# Interface edits in a minibinder against a DOMON-like domain-containing protein

The target was a DOMON-like domain-containing protein from Gammaproteobacteria.

Target sequence: MNSPELPTVLSLHCHPSTLCPVVDALQVQVTPTDGGLHLRYTLSGTLAALNIPRPQAPTATDGLWEHTCFETFIRVLGENRYHEFNFSPSSQWAAYAFRAYRERLAWQAQQPPVISTAVRGNEFVLEALLASADLPDNCTQQPWQLGITAVLETTSGEKSYWALQHPATRPDFHHNDGFVHAIWS

Starting binder sequence: MKKSKDLTPEERKERNRKFKKLLDKLVKRGQEWLKEAYEKGEITEEELKEILRALKEMAKRVYNNQKKQ

Here is the predicted structure of the unmutated complex.
């Protein structure tokens, strides 16, 4: 839950094994809302040095992480299962469910995330609204734990991996110890 | 956290109203940003029209499905 008086702004950090010196900051605001979850990623830096996919009609697409891609992972504390949502600057998206670490389930989101993007000066902004039907039910009164991540690709094709926390020596966005942001319902 | 099934009819109506308000704001911002991209030459007029149409259609489906919860 966001603070009602000040928005909570979280910073993503580049994995130590990858570098992207053209990025000044990558921040996210996460706001539980009635009926959904709102995310705003703000990327600042030398945007011309990044490969930011062009806008296109929204569609479900696999493999978005091969290029610049913003991601959110959600689990209920104490459960092995989790969801992954991928948001491309192009407005393409993906949604997956997992029974446990990297064990895919046959599941499809009931509602596509609604995505809006902009370039504003030296900032790229992506907003996503996720509908509650695709978010975990929490009958156990445990918080949601979120992993918030991104892959940034430069125009030369180099990738850097960004997250709230990197628990492993290589980038691993699925690692449960990276799901460090709690949202209390 | 209150699940959809645990909401009274009044609470469900208010949830839907608040969700619609946020969805409409996000879509309006997206429309404004797409028009700016067109003005900067980043997308063509044809692309702008198609993307705006697709965004509006998707937003309608999202809200209609939300109301069914």
């Amino acid at each position: 839950m966001n603070s009602p008086e000040l928005p909570t702004v979280l910073s993503l950090h580049c994995h130590p094994s990858t570098l992207c010196p053209v990025v000044d900051a990558l921040q996210v605001q996460v706001t539980p809302t009635d009926g959904g979850l709102h995310l705003r990623y703000t990327l600042s830096g030398t945007l011309a040095a990044l490969n930011i996919p062009r806008p296109q009609a929204p569609t479900a697409t696999d493999g978005l992480w091969e290029h610049t891609c913003f991601e959110t992972f959600i689990r209920v504390l104490g459960e092995n299962r989790y969801h992954e949502f991928n948001f491309s600057p192009s407005s393409q998206w993906a949604a997956y469910a997992f029974r446990a670490y990297r064990e895919r389930l046959a599941w499809q989101a009931q509602q596509p995330p609604v995505i809006s993007t902009a370039v504003r000066g030296n900032e790229f902004v992506l907003e996503a609204l996720l509908a509650s039907a695709d978010l975990p039910d929490n009958c156990t009164q445990q918080p949601w734990q979120l992993g918030i991540t991104a892959v940034l690709e430069t125009t030369s094709g180099e990738k850097s991996y960004w997250a709230l926390q990197h628990p492993a020596t290589r980038p691993d966005f699925h690692h449960n110890d990276g799901f460090v942001h709690a949202i209390w319902s | 956290m209150k699940k959809s099934k645990d909401l009274t009819p009044e609470e469900r109506k208010e949830r839907n109203r608040k969700f619609k308000k946020l969805l409409d704001k996000l879509v309006k911002r997206g429309q404004e940003w797409l028009k700016e991209a067109y003005e900067k030459g980043e997308i063509t007029e044809e692309e702008l029209k198609e993307i705006l149409r697709a965004l509006k259609e998707m937003a309608k489906r999202v809200y209609n499905n939300q109301k069914k919860q």

All structures here were computed models, and the binding outcomes drawn from them were predictions rather than measurements.

Design 1. The edits were E47D and Q69E, and predicted binding worsened sharply. In the binder's second helix, E47 had formed a salt bridge with target R54, whereas the shorter aspartate found no lasting partner. At the binder's C terminus, E69 still lay against target A133, but binder V62 lost its packing against target Q111. Reduced reach at position 47 was a plausible cause, although the added terminal charge could also have contributed.

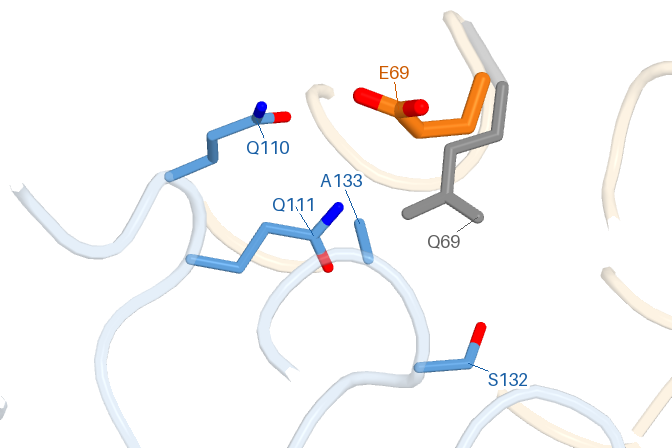
The Q69E edit near target Q110, Q111, S132 and A133, with the old side chain gray, the new one orange and the target residues blue. Only one of the repeated predictions is pictured each time, with dashes for its possible hydrogen bonds; the text counts only contacts that most of the models share.

Design 2. K40I and M58R greatly weakened predicted affinity for the target. Binder K40, in the first helix, had only grazed target V119, while M58, in the second, had nestled against target P58, P112 and V114. The edited binder could not be placed reliably. Putting a charge against that nonpolar patch seemed the likelier problem, since arginine is costly to remove from water.

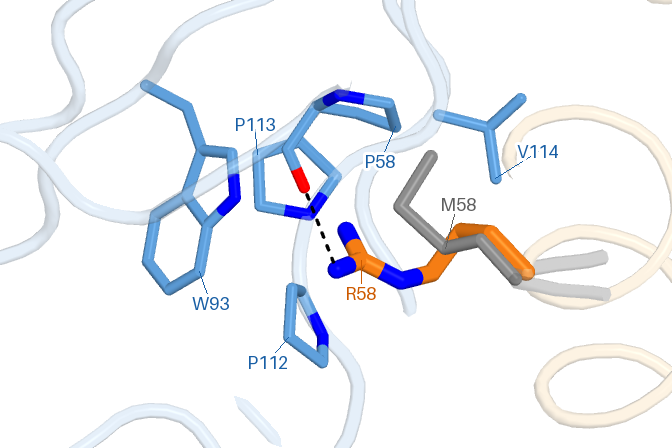
The M58R edit with target P58, W93, P112, P113 and V114.

Design 3. With M58Q and Q66K, the design was predicted to bind far more loosely than the parent sequence. Binder Q66, late in the second helix, had merely brushed target G35, Q111 and A131. No dependable complex emerged to show new contacts. Glutamine is close to methionine in size but polar, which suggested that the target patch under binder M58 needed hydrophobic character as well as filling.

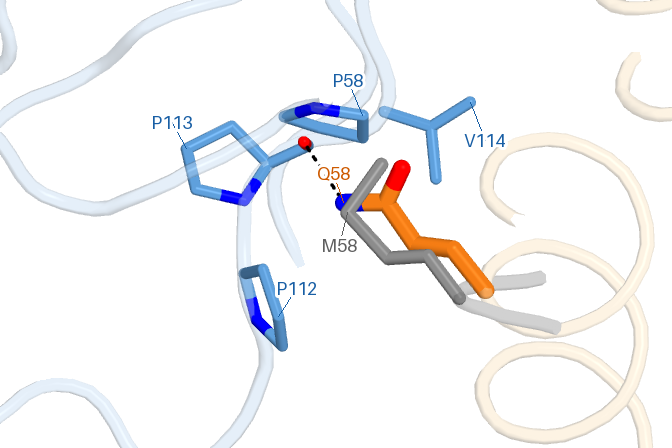
The M58Q edit beside target P58, P112, P113 and V114.

Design 4. The edits were N65H and Q66Y, and modelled binding deteriorated greatly. Binder N65 had rested against target Q111, with its neighbor Q66 at the fringe of the interface. Two rings may have crowded this end of the second helix against the target's loops, but the binder's placement was too uncertain to confirm that.

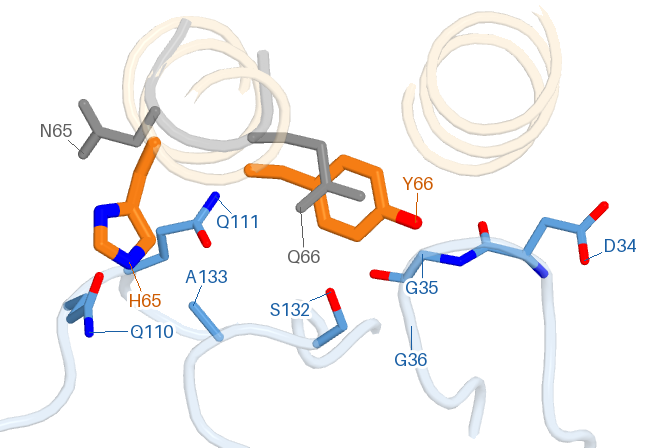
N65H and Q66Y overlaid on the parent's pose, near target D34, G35, Q110, Q111 and A133.

Design 5. R29K and G30E improved predicted affinity for the target. In the first helix, binder G30 had scarcely reached target S116. Glutamate packed against that serine and hydrogen-bonded to target S91 and T117, including the T117 backbone. Binder K29 kept the salt bridge to target E127 and stayed near the like charge of target R40, now with R120 close too. Binder N65 also gained a hydrogen bond to target Q111. Filling a vacant polar site with hydrogen-bond acceptors was the likeliest benefit, though neither edit was tested alone. Both were carried into the parent sequence.

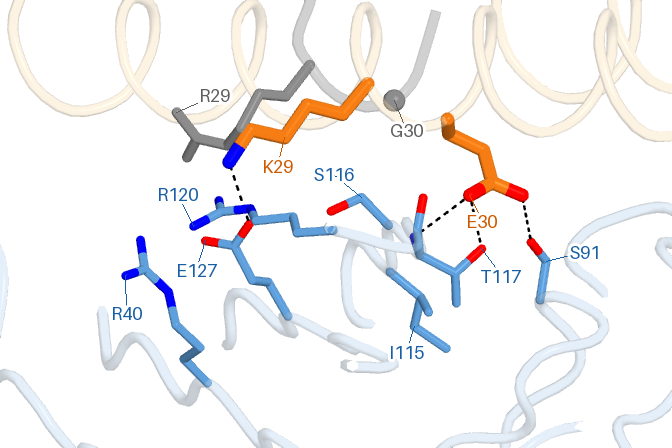
R29K and G30E with target R40, S91, S116, T117, R120 and E127.

Design 6. With F19I and L26F, the design was a much looser predicted binder than the parent sequence. Along the first helix, binder F19 had covered target G35 and L129, and L26 had fitted among target V114, S116, E127 and L129. The model gave no trustworthy arrangement afterward. Both sites stayed hydrophobic, so shape may have mattered, with too little reach at 19 or too much bulk at 26.

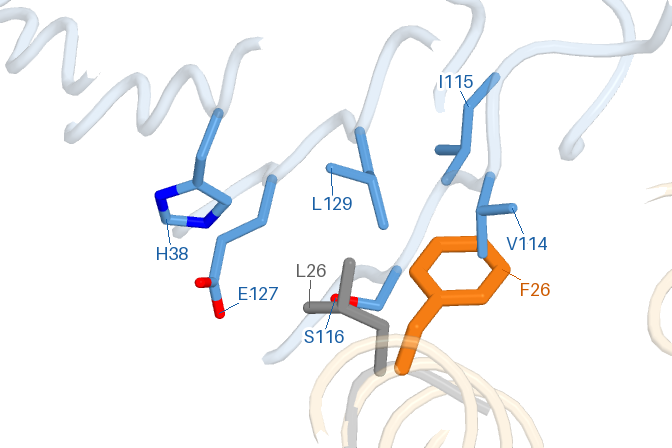
L26F overlaid on the parent's pose, among target H38, V114, S116, E127 and L129.

Design 7. The edits were I51A and M58Y, and computed binding fell steeply. Binder I51, in the second helix, had lain along the target loop at P55, Q56 and A57. The binder now docked differently, with A51 skimming target E5 and Y58 against target S3 and P4. Trimming one nonpolar side chain while making the other bulkier and more rigid probably spoiled the helix's original fit.

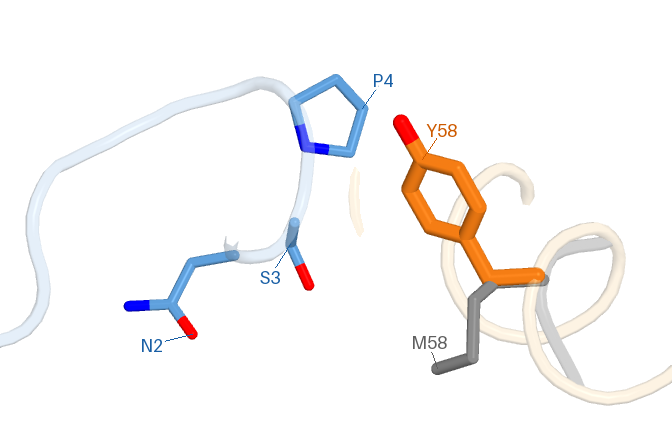
M58Y with the parent binder superimposed, beside target N2, S3 and P4.

Design 8. L22S and M58S severely weakened predicted affinity. Binder L22 had packed against target T33, H38 and L129, so these edits took a substantial hydrophobic side chain from each helix. No reliable binding mode was found. Small, polar serines would presumably have left both target surfaces poorly covered.

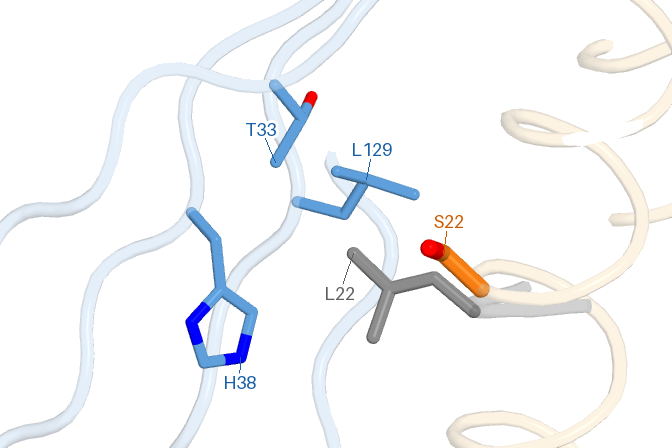
The L22S edit with target T33, H38 and L129.

Design 9. With L26N and E30N, the design was expected to bind far less tightly than the parent sequence. Binder N26 only skirted the target strands that leucine had packed against. Binder N30 still met target S91 and S116, but exchanged the hydrogen bonds to target T117 for bonding to the I115 backbone. Binder I43 also came away from target P55. Poorer nonpolar packing and shorter reach were both plausible causes.

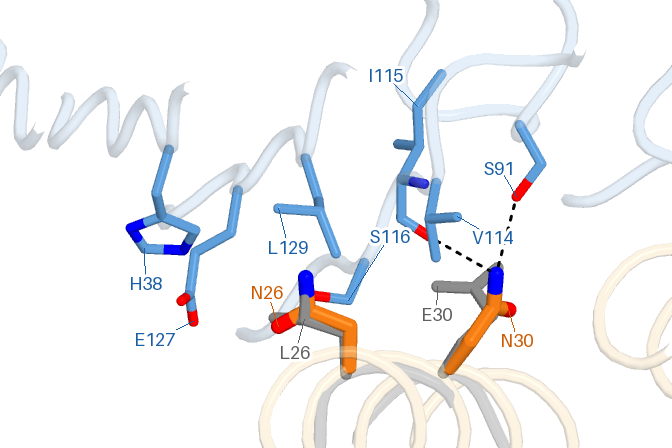
L26N and E30N with target S91, V114, I115, S116, E127 and L129.

Design 10. The edits were E30K and M58R, and predicted binding became much worse. The binder had no well-defined position on the target. Lysine could not accept hydrogen bonds as binder E30 could at target S91 and T117, and arginine again brought charge to the position facing target P58, P112 and V114. Either mismatch might have been enough.

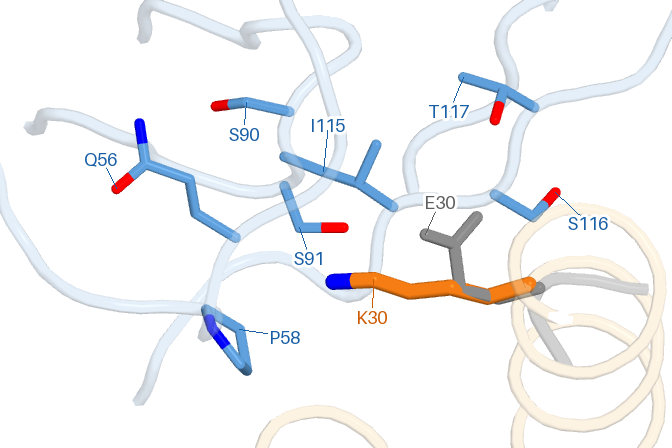
E30K overlaid on the parent's pose, near target S90, S91, I115, S116 and T117.

Design 11. I51Y and Q66M greatly lowered modelled affinity. The binder shifted to another pose, in which Y51 met target P4 and L6 instead of the P55 loop, and M66 only brushed target Q142. Taken with the earlier alanine, this hinted that the loop suited a medium-sized aliphatic side chain, although the partner edits clouded both comparisons.

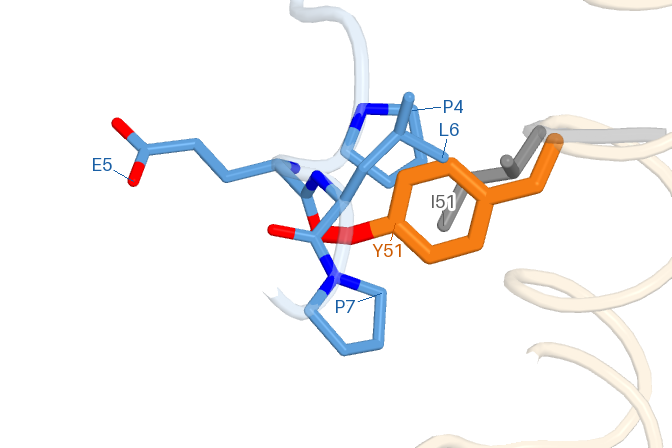
I51Y with the parent binder superimposed, beside target P4, E5, L6 and P7.

Design 12. With F19A and I51T, the design bound far more loosely than the parent sequence in the prediction. It took up a different pose, where binder A19 touched target L77 rather than G35 and L129, and binder T51 had no consistent contact. Losing nonpolar surface from both helices probably removed much of what had favored the original site.

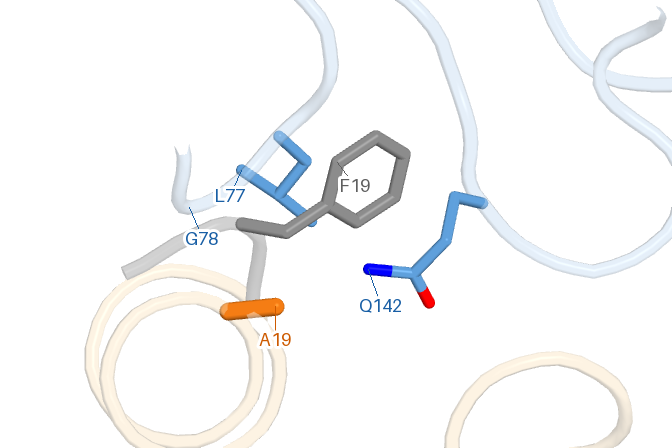
F19A with the parent binder superimposed, beside target L77, G78 and Q142.

Design 13. The edits were L22K and E30F, and computed binding dropped sharply. The complex was too uncertain for new contacts to be read. Lysine put a charge where binder L22 had covered target L129, while phenylalanine offered no side-chain hydrogen bonds to target S91 or T117. Each site thus appeared to have received the opposite of the chemistry it suited.

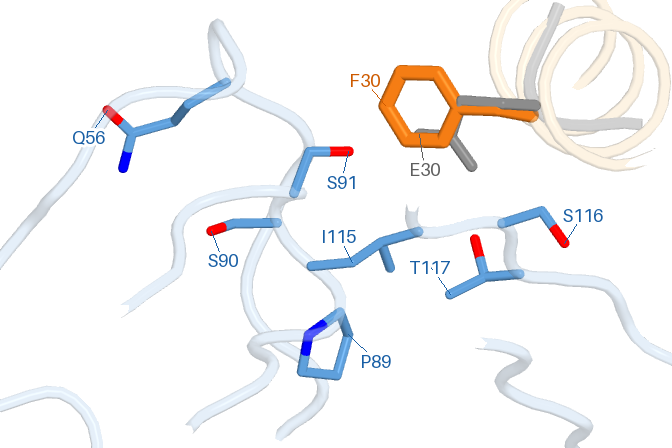
E30F overlaid on the parent's pose, near target P89, S90, S91, S116 and T117.

Design 14. M1W and L26W weakened predicted affinity by a wide margin. Binder M1, in the N-terminal loop, had leaned on target W144, while L26 had sat in the middle of the interface. No credible docking emerged. As with phenylalanine, a large ring at 26 may not have fitted between the helix and the target's strands, though M1W could not be excluded as a cause.

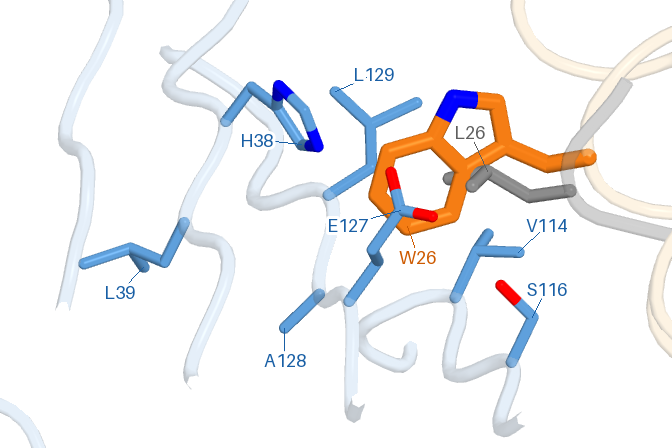
The L26W edit among target H38, V114, S116, E127 and L129.

Design 15. With F19H and L23F, both in the first helix, the design was a far weaker predicted binder than the parent sequence. Binder H19 kept contact with target G35 and L129, reached A131 and hydrogen-bonded to the G35 backbone. Binder F23 packed against target V114, as leucine had. The second helix gained packing with target A57 and P58, while binder L22 lost target H38, W33 lost target F124, and E30 lost a hydrogen bond to target T117. These mixed changes did not clearly explain so large a loss.

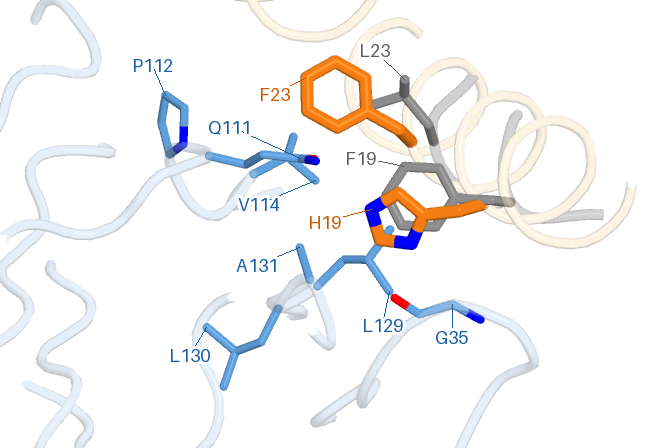
F19H and L23F with target G35, V114, L129 and A131.

Design 16. The edits were M58R and N65H, and modelled binding worsened greatly. Binder N65 had hydrogen-bonded to target Q111 and the Q110 backbone. In the altered pose, binder H65 lay against target Q141 and R58 against target W184. This again fitted the idea that the target's proline and valine patch disfavored charge, with the lost hydrogen bonds a possible further cost.

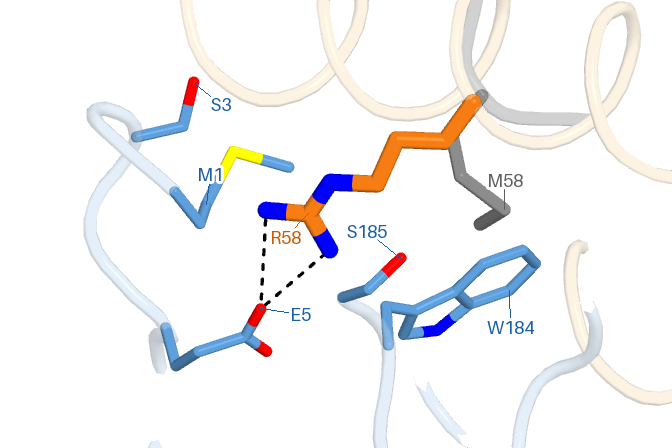
M58R with the parent binder superimposed, near target S3, E5, W184 and S185.

Design 17. R15Q and E42Y left predicted affinity about where it was. In the first helix, binder Q15 packed against target D34 and G35 just as arginine had, suggesting that charge was dispensable there. In the loop between the helices, binder Y42 only grazed target R54, where E42 had made a backbone hydrogen bond. Binder W33 traded target A118 and F124 for P55, and binder A54 gained target A57. The changes may have offset each other, and neither edit was kept.

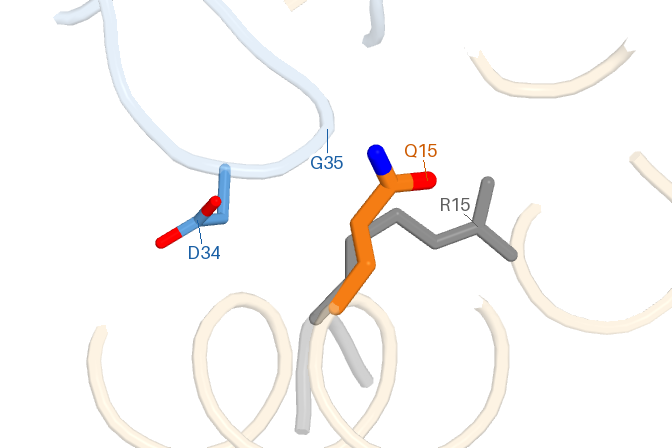
The R15Q edit beside target D34 and G35.

Design 18. With K25I and W33Y, the design was predicted to bind more tightly than the parent sequence. Binder position 25, in the first helix, had no persistent target contact before or after. Binder W33 had hydrogen-bonded to target T117 and packed against T117, A118, V119 and F124. Tyrosine kept only the packing with target T117 and A118 but added P55, and binder F19 gained target A131. The contacts alone did not settle the cause: the smaller ring may have seated the helix better, or K25I may have acted indirectly. Both edits were kept.

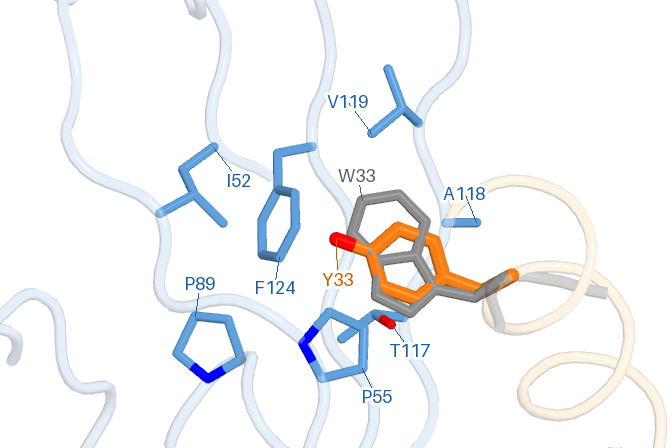
The W33Y edit with target P55, T117, A118, V119 and F124.

The best design overall was design 18, which carried K25I, R29K, G30E and W33Y. It was predicted to bind far better than the starting design, and its interface was modelled with confidence.

Final binder sequence: MKKSKDLTPEERKERNRKFKKLLDILVKKEQEYLKEAYEKGEITEEELKEILRALKEMAKRVYNNQKKQ

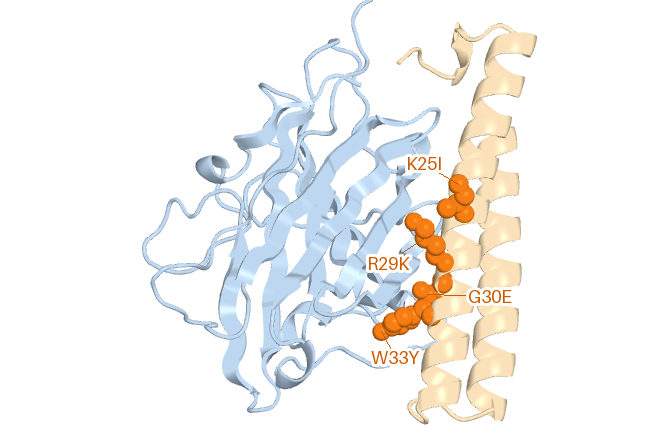
The whole final complex, with the target pale blue, the binder pale orange and the side chains that differ from the start as orange spheres.

The predictions favored a binder with closely fitted nonpolar side chains on both helices, although edits always came in pairs and each single-position preference remained an inference. On the first helix, that meant phenylalanine at 19 and leucines at 22, 23 and 26, covering the target around V114 and L129. On the second, it meant isoleucine at 51 against the target's P55 loop and a flexible, nonpolar methionine at 58 against target P58, P112 and V114.

Around that core, the predictions favored glutamate at binder position 30 to reach target S91 and T117, a positive side chain at 29 for target E127, tyrosine at 33 between target P55 and A118, and asparagine at 65 for target Q110 and Q111. Binder positions 15 and 42 appeared tolerant. The predictions argued against polar or charged residues in the core, shrinking its side chains, placing aromatic rings at 26, 51 or 58, and giving position 30 a shorter, positive or nonpolar side chain.